The target was the thiol:disulfide interchange protein DsbD from Myxococcota.

Target sequence: MSLLTVVPLLVGGCIEPPEREADADSTHAKADAPTSAKRQATIPADGWNDNIAWRGFEEGLKEAKSSGMPVMMVVHTDWCGNCQKLKRTFNADAKLEQLSERFVMVHVNQDDNPEATLYGPDGQYIPRVMFLDANGNVDQGLQNPNRPSRFRYFYTPQEDLVATMRRALDQHGNKS

Starting minibinder sequence: MSEEKERLLREMREEAEEYQKENLGVSVEDLTEIDLVELVKIILADDDYDNEEMKELFREYEELMRRQ

Computed backbone of the complex, before any changes:
């Protein structure tokens, strides 16, 4: 009778294939997937890249203050030819998209939101790309280094906006 | 300011007016010379905007300023 309780051999884990089916390995390869805390956009991207978690003007400034995150703000209009070129950069640059996860990303149409004109240290030209601290203050030093005087927040497709995003994170980003 | 410089600034301002209406939204009438020159540089860097008149005006302007 006692010998039949040797059924602990049914612990037959010995037969369990330690195949470690590629499932686990496949899962590790997917570590490149978005972070588990990826934020959702609260406004339409309007062509500024559907994978970026866009906020509207007022909501974005409130979120920055409460979260302590810096803001990347794009001021634009629908008729602006250089805005259309900048949209192409936002959709094509994978590093820009990746870095955007570290900002409160705001896009705002200046024609629809006249208060956006207050965010123009050197004028109301469009597009303007500005970086704000978490309190909504424009860091004027986070400008296009190719433009030392006027149009300091204007970028051509050939100019390195990603470099300015990195500087903004160095100055205003939480350590990560 | 020489008459040549005044002509170049006026003509560059006129060429820039067409660009700004659909691209930047900047009033050209009140731009200083320095700001106008920066706008002209933006225009000339735009690969989708071929303006031979502006290229020649700016070349002449740069040469004039070099001699001053």
């Amino acid at each position: 009778m006692s010998l039949l309780t040797v059924v602990p051999l049914l612990v037959g884990g010995c037969i369990e294939p330690p195949e470690r089916e590629a499932d686990a390995d496949s899962t590790h390869a997917k570590a490149d997937a978005p972070t588990s805390a990826k934020r959702q956009a609260t406004i339409p991207a309007d062509g500024w890249n559907d994978n970026i978690a866009w906020r509207g003007f007022e909501e974005g400034l409130k979120e920055a203050k409460s979260s302590g995150m810096p803001v990347m703000m794009v001021v634009h209009t629908d008729w602006c030819g250089n805005c259309q070129k900048l949209k192409r950069t936002f959709n094509a640059d994978a590093k820009l998209e990746q870095l955007s996860e570290r900002f409160v990303m705001v896009h705002v149409n200046q024609d629809d939101n006249p208060e956006a004109t207050l965010y123009g240290p050197d004028g109301q030209y469009i597009p303007r790309v500005m970086f704000l601290d978490a309190n909504g203050n424009v860091d004027q030093g986070l400008q296009n280094p190719n433009r030392p005087s006027r149009f300091r927040y204007f970028y051509t497709p050939q100019e390195d906006l990603v470099a300015t995003m990195r500087r903004a994170l160095d100055q205003h980003g939480n350590k990560s | 300011m020489s008459e040549e410089k005044e002509r170049l600034l006026r003509e560059m301002r006129e060429e820039a007016e067409e660009y700004q209406k659909e691209n930047l939204g900047v009033s050209v009438e009140d731009l200083t010379e320095i700001d106008l020159v920066e706008l002209v540089k933006i225009i000339l860097a735009d690969d989708d905007y071929d303006n031979e008149e502006m290229k020649e005006l700016f070349r002449e302007y740069e040469e004039l300023m070099r001699r001053q």

All structures and effects on binding described here were computed rather than measured.

## Trial 1: Q20I and L39V

On introducing Q20I and L39V, predicted binding fell sharply. In helix 1, Q20 had grazed target W79, whereas I20 made no lasting contact. In helix 2, V39 still packed against target F151, though the shorter side chain may have fitted less snugly than leucine.

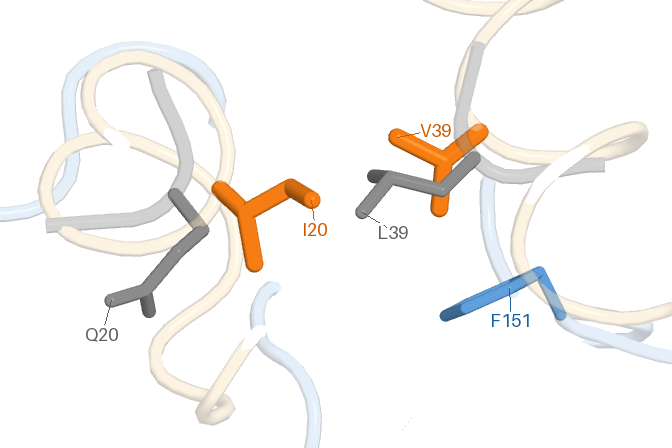
L39V and Q20I with target F151, showing old side chains in gray, new ones in orange and target residues in blue. The close-ups each come from a single predicted structure, whose polar contacts are dashed; the text goes by what most predictions agree on, which may be fewer bonds.

## Trial 2: E22R, A45Y and D48E

With E22R, A45Y and D48E in place, the binder was predicted to underperform the running best. Y45 packed against target N82, K85, T156 and P157, but the binder shifted. Position 22 lost its backbone hydrogen bond with target G81, and position 48 its salt bridges to target K85 and R88. Binder L24 also lost its hold on target I126 and F154, so the new contacts apparently did not repay the losses.

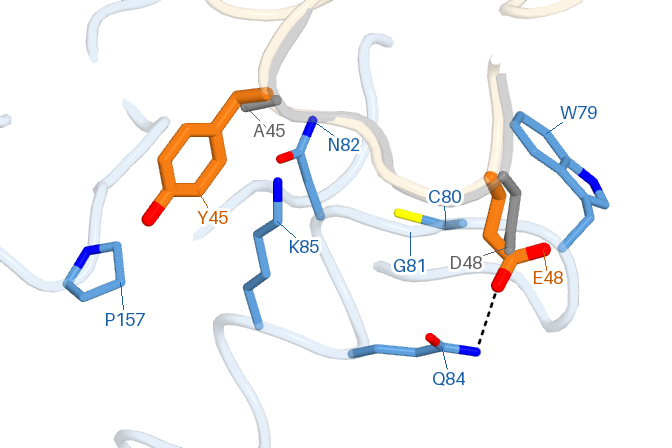
A45Y and D48E near target G81, N82, Q84, K85 and P157, with the old binder laid onto the new pose.

## Trial 3: V26I and L31W

The computed effect of V26I and L31W was strongly unfavorable for binding. In the binder's loop, V26 had rested against target Y125 and F151, while L31 had brushed target R150. The variant could not be placed reliably, so crowding by the larger side chains remained only a possibility.

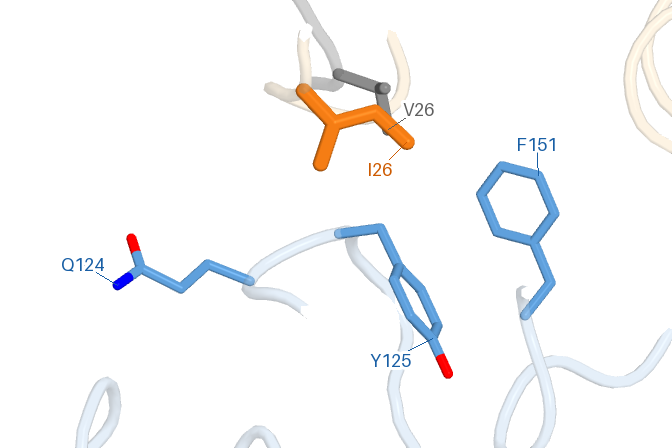
V26I with target Q124, Y125 and F151.

## Trial 4: K21D, I34V and D46E

After K21D, I34V and D46E, modelled binding dropped steeply. Positions 21 and 34 lost faint contacts with target W79 and S149, respectively. E46 preserved the salt bridge to target K85, but binder D48 stopped packing on that lysine and lost its bridge to target R88. The longer glutamate may have disturbed this acidic loop, although its effect was not isolated.

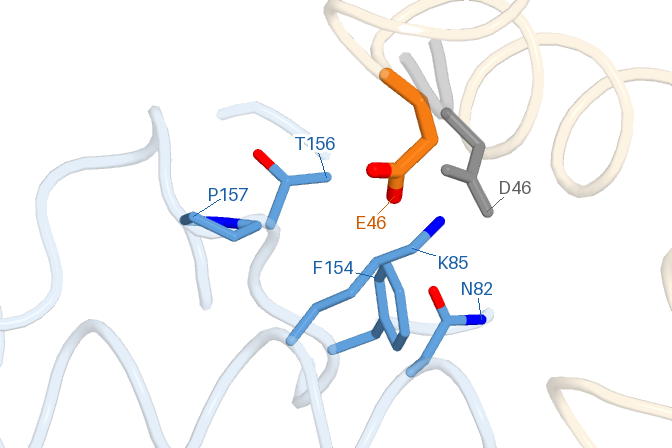
D46E with target N82, K85, F154, T156 and P157.

## Trial 5: E22I, D35N and D47E

Carrying E22I, D35N and D47E, the binder was predicted to fall far short of the running best. E22 had shared a backbone hydrogen bond with target G81, D35 had paired with target R150, and D47 had skimmed target Q158. Neutral asparagine cannot preserve a salt bridge, but no dependable complex emerged to show what had mattered.

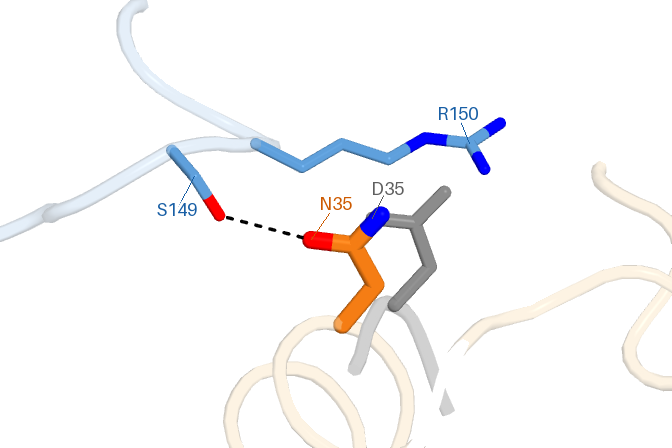
D35N with target S149 and R150.

## Trial 6: G25Y and L39Y

The pair G25Y and L39Y was highly unfavorable for predicted binding. G25 had lain lightly against target W79 and I126, and L39 against target F151. The variant's position was uncertain. Either ring may have lacked room, and the loop may also have needed glycine's flexibility.

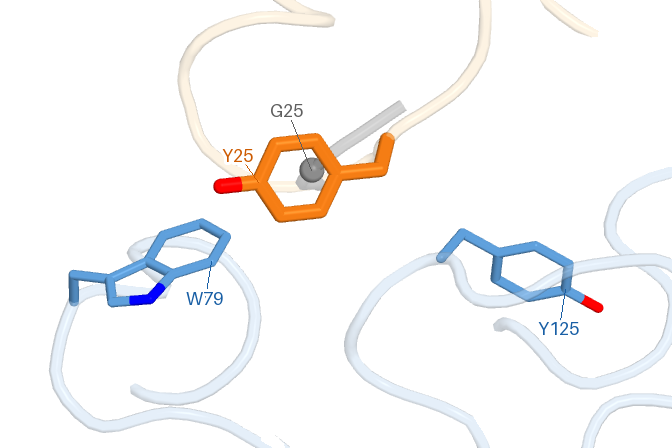
G25Y with target W79 and Y125.

## Trial 7: L24M, D35E and E38A

With L24M, D35E and E38A, predicted binding rose. In the loop, M24 kept the backbone hydrogen bond with target I126 and the packing on target F154. In helix 2, E35 retained the salt bridge to target R150, and A38 still met target F151.

Because the partners were unchanged, the contacts alone did not explain the gain. Flexible methionine, a longer acid or the removal of a charge beside an aromatic ring could each have helped. All three substitutions were carried forward.

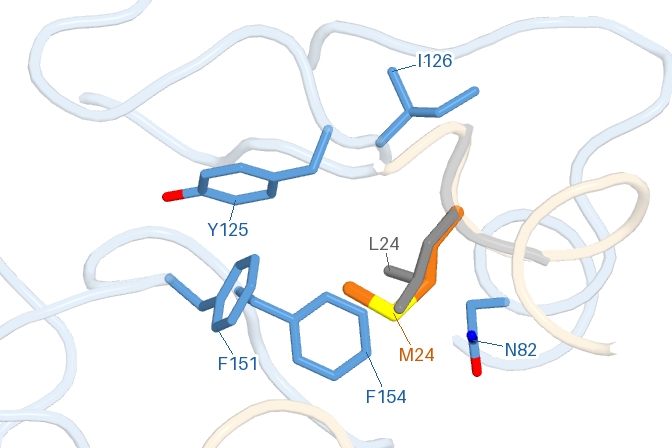
L24M with target N82, Y125, I126, F151 and F154.

## Trial 8: K21R and M24R

With K21R and M24R in place, the binder was expected to perform far below the new running best. K21 had only grazed target W79, whereas M24 had engaged target I126 and F154. A charge would plausibly suit those nonpolar neighbours poorly, but no reliable pose was available to support this.

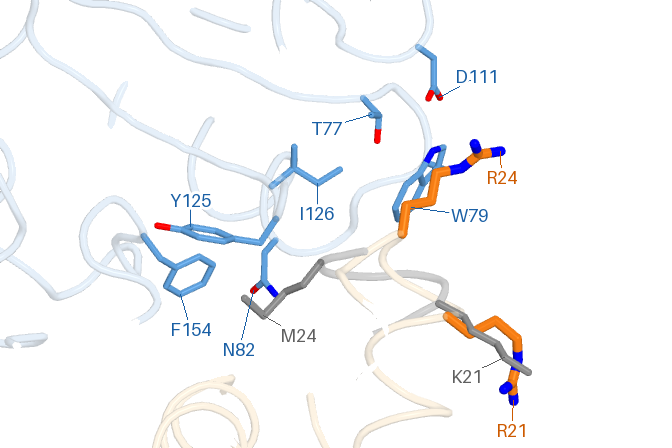
M24R and K21R near target W79, Y125, I126 and F154, with the variant laid onto the earlier design's pose.

## Trial 9: E35G, A38Q and D48T

The modelled effect of E35G, A38Q and D48T on binding was severely unfavorable. The substitutions removed acids paired with target R150 and K85 and put a polar group where alanine had met target F151. Glycine may also have weakened helix 2. The new contacts could not be assigned with confidence.

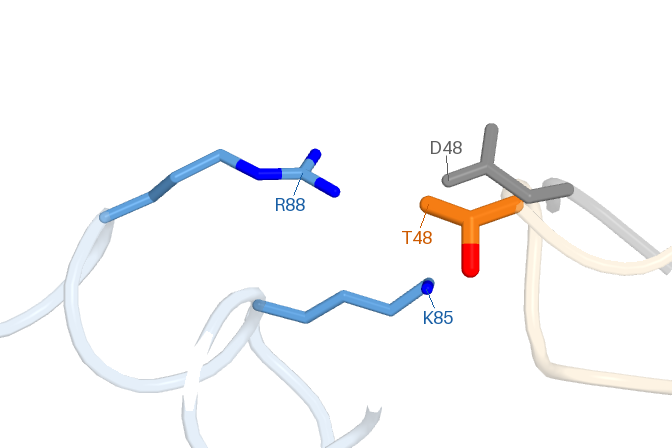
D48T near target K85 and R88, with the variant laid onto the earlier design's pose.

## Trial 10: K21D, I42A and D46A

Following K21D, I42A and D46A, computed binding declined greatly. I42 had spanned target R147, F151 and F154, but alanine reached only the last. A46 could not form the salt bridge to target K85, while position 21 still brushed target W79. Reduced packing and lost charge pairing were both plausible causes.

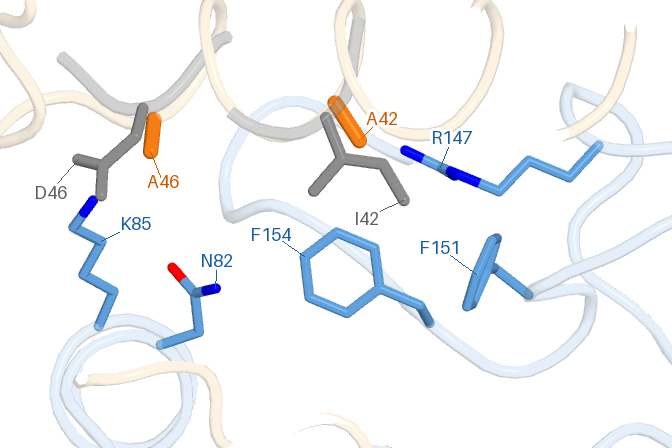
I42A and D46A with target N82, K85, R147, F151 and F154.

## Trial 11: T32N and I34E

With T32N and I34E in place, the binder was predicted to outperform the running best. Loop position 32 had no stable target contact before or after, and E34 in helix 2 gained only a marginal one with target S149. This explained little, although glutamate may have suited a peripheral site better than isoleucine. Both substitutions were carried forward.

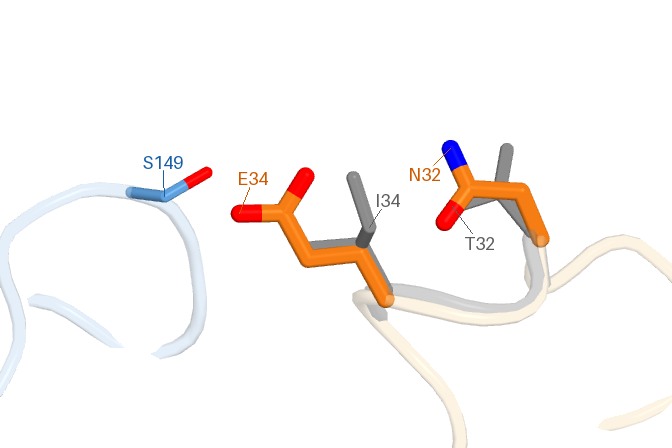
I34E and T32N with target S149.

## Trial 12: E17A and K21R

The combination of E17A and K21R was unfavorable for predicted binding. Position 17 remained without a steady partner, and position 21 still skimmed target W79. Nearby, binder M24 gained packing on target Y125, but binder N23 lost the backbone hydrogen bonds it made with target N82 in the running best, suggesting an indirect effect on the end of helix 1.

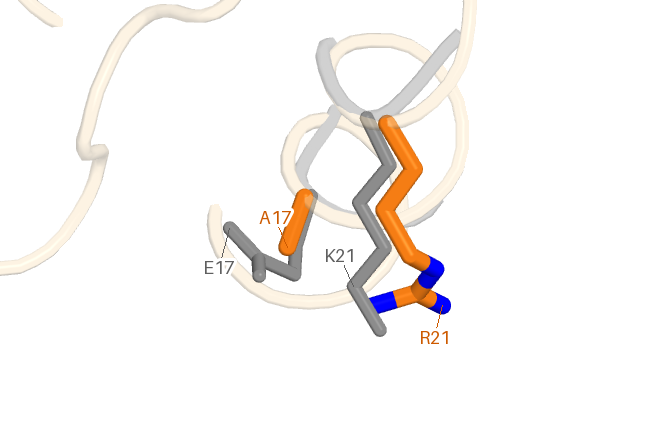
K21R and E17A, with no target residue close enough to be drawn.

## Trial 13: E22D, M24L and G25I

On introducing E22D, M24L and G25I, predicted binding went down sharply. I25 gained packing against target W79 and I126, but the backbone hydrogen bonds from binder positions 22, 23 and 24 to target G81, N82 and I126 disappeared. Leucine had supported the bond to I126 in the starting design, so its return alone seemed an unlikely explanation.

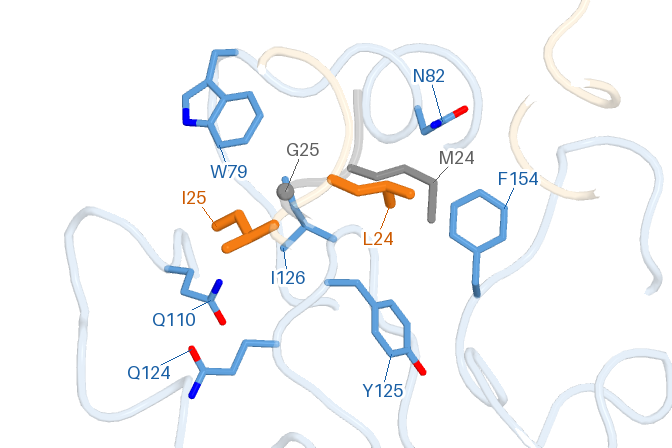
M24L and G25I with target W79, N82, Y125, I126 and F154.

## Trial 14: N23Y, M24L and E35L

Bearing N23Y, M24L and E35L, the binder was predicted to trail the running best by a wide margin. No trustworthy pose was found. Tyrosine may have crowded the close approach of position 23 to target N82, and leucine at position 35 could not supply a counter-charge for target R150.

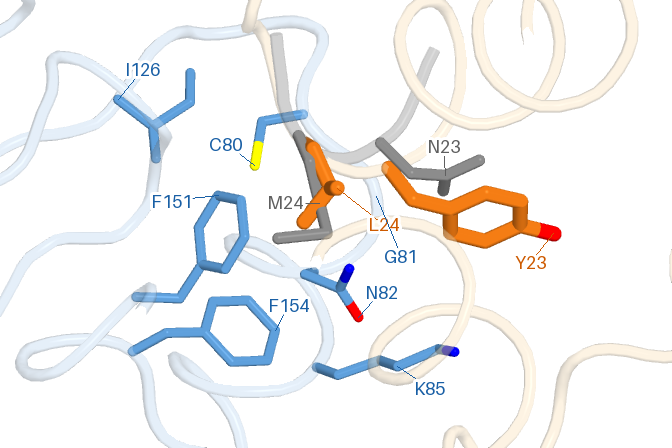
N23Y and M24L with target G81, N82, I126 and F154.

## Trial 15: L31Y, A38V and D48S

The computed effect of L31Y, A38V and D48S was very unfavorable for binding. Y31 gained packing on target R150 and F151, and V38 stayed against the latter. S48 offered target K85 a hydrogen bond in place of a salt bridge and packing. The lost charge may have outweighed the added contacts, or the larger residues may have fitted poorly.

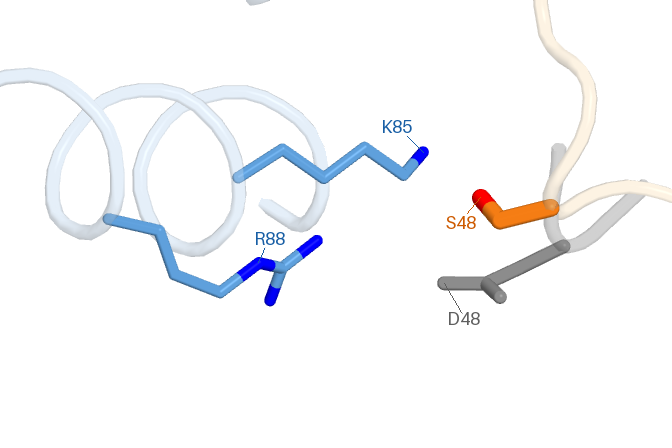
D48S with target K85 and R88.

## Trial 16: Y19F, Q20L and L31V

After Y19F, Q20L and L31V, modelled binding decreased. Lacking the hydroxyl, F19 lost the hydrogen bond to target N82. Positions 20 and 31 gave up light contacts with target W79 and R150, and target F151 packed against binder E35 but no longer V26. The hydrogen bond may have mattered, but it was not tested alone.

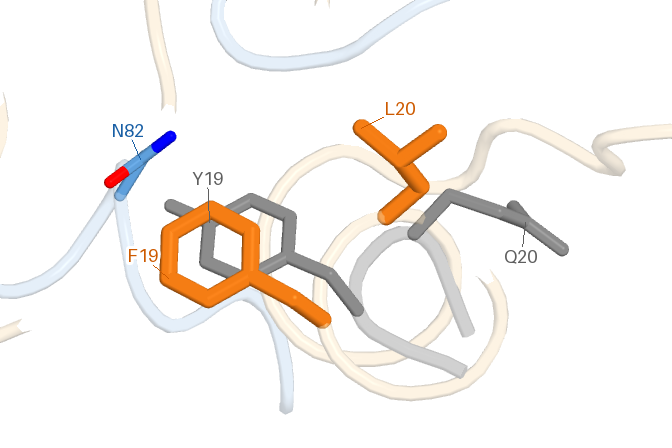
Y19F and Q20L with target N82.

## Trial 17: E22V, N23S and M24Y

With E22V, N23S and M24Y in place, the binder was predicted to do much worse than the running best. The replaced residues had bonded to the backbone of target G81, N82 and I126. Side chains can influence such bonds through local shape, but the variant's placement was too uncertain to show this.

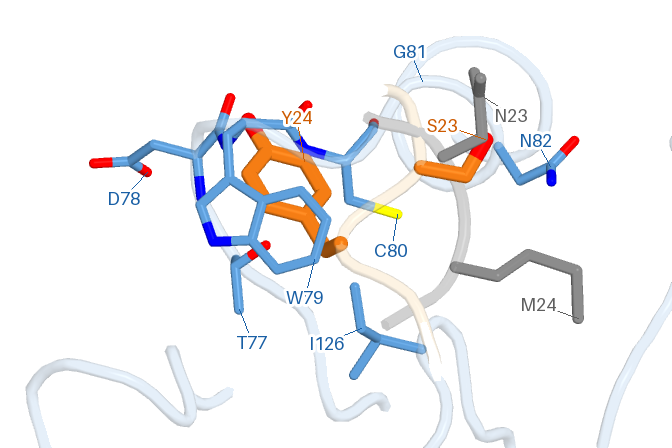
M24Y and N23S near target W79, G81, N82 and I126, with the variant laid onto the earlier design's pose.

## Trial 18: N23E, M24G and E35F

Together, N23E, M24G and E35F were strongly unfavorable for predicted binding. They introduced a charge beside target N82, deleted the side chain resting on target F154 and removed the acid paired with target R150. Any of these might explain why no well-defined complex emerged.

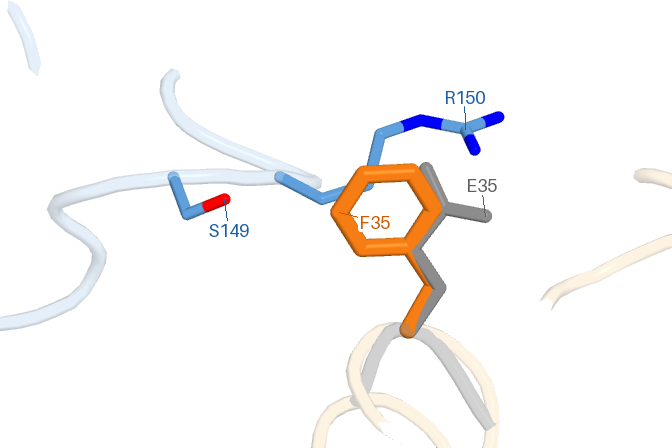
E35F near target S149 and R150, with the variant laid onto the earlier design's pose.

## The resulting design

The best design came from trial 11 and carried L24M, T32N, I34E, D35E and E38A. Its interface was modelled with confidence, and its predicted binding was far better than that of the start.

Final sequence: MSEEKERLLREMREEAEEYQKENMGVSVEDLNEEELVALVKIILADDDYDNEEMKELFREYEELMRRQ

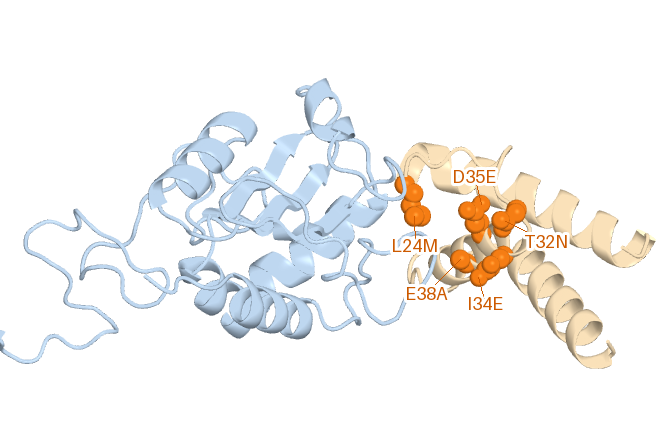
The whole final complex, with the target pale blue, the binder pale orange and side chains that differ from the start as orange spheres.

The predictions favored a binder whose positions 22 to 24 formed backbone hydrogen bonds with target G81, N82 and I126, supported by a hydrogen-bonding tyrosine at 19. Nonpolar side chains covered the target's aromatic loop residues Y125, F151 and F154: methionine at 24, valine at 26, alanine at 38, leucine at 39 and isoleucine at 42. Acids met the basic residues, with binder E35 on target R150 and binder D46 and D48 on target K85. Polar residues suited the peripheral positions 32 and 34.

Since substitutions were always combined, these individual preferences remained inferences. The predictions weighed against neutralizing the paired acids, shortening the side chains at 39 or 42, adding bulk at 25 or 26, and gaining new packing at the expense of backbone hydrogen bonds or salt bridges.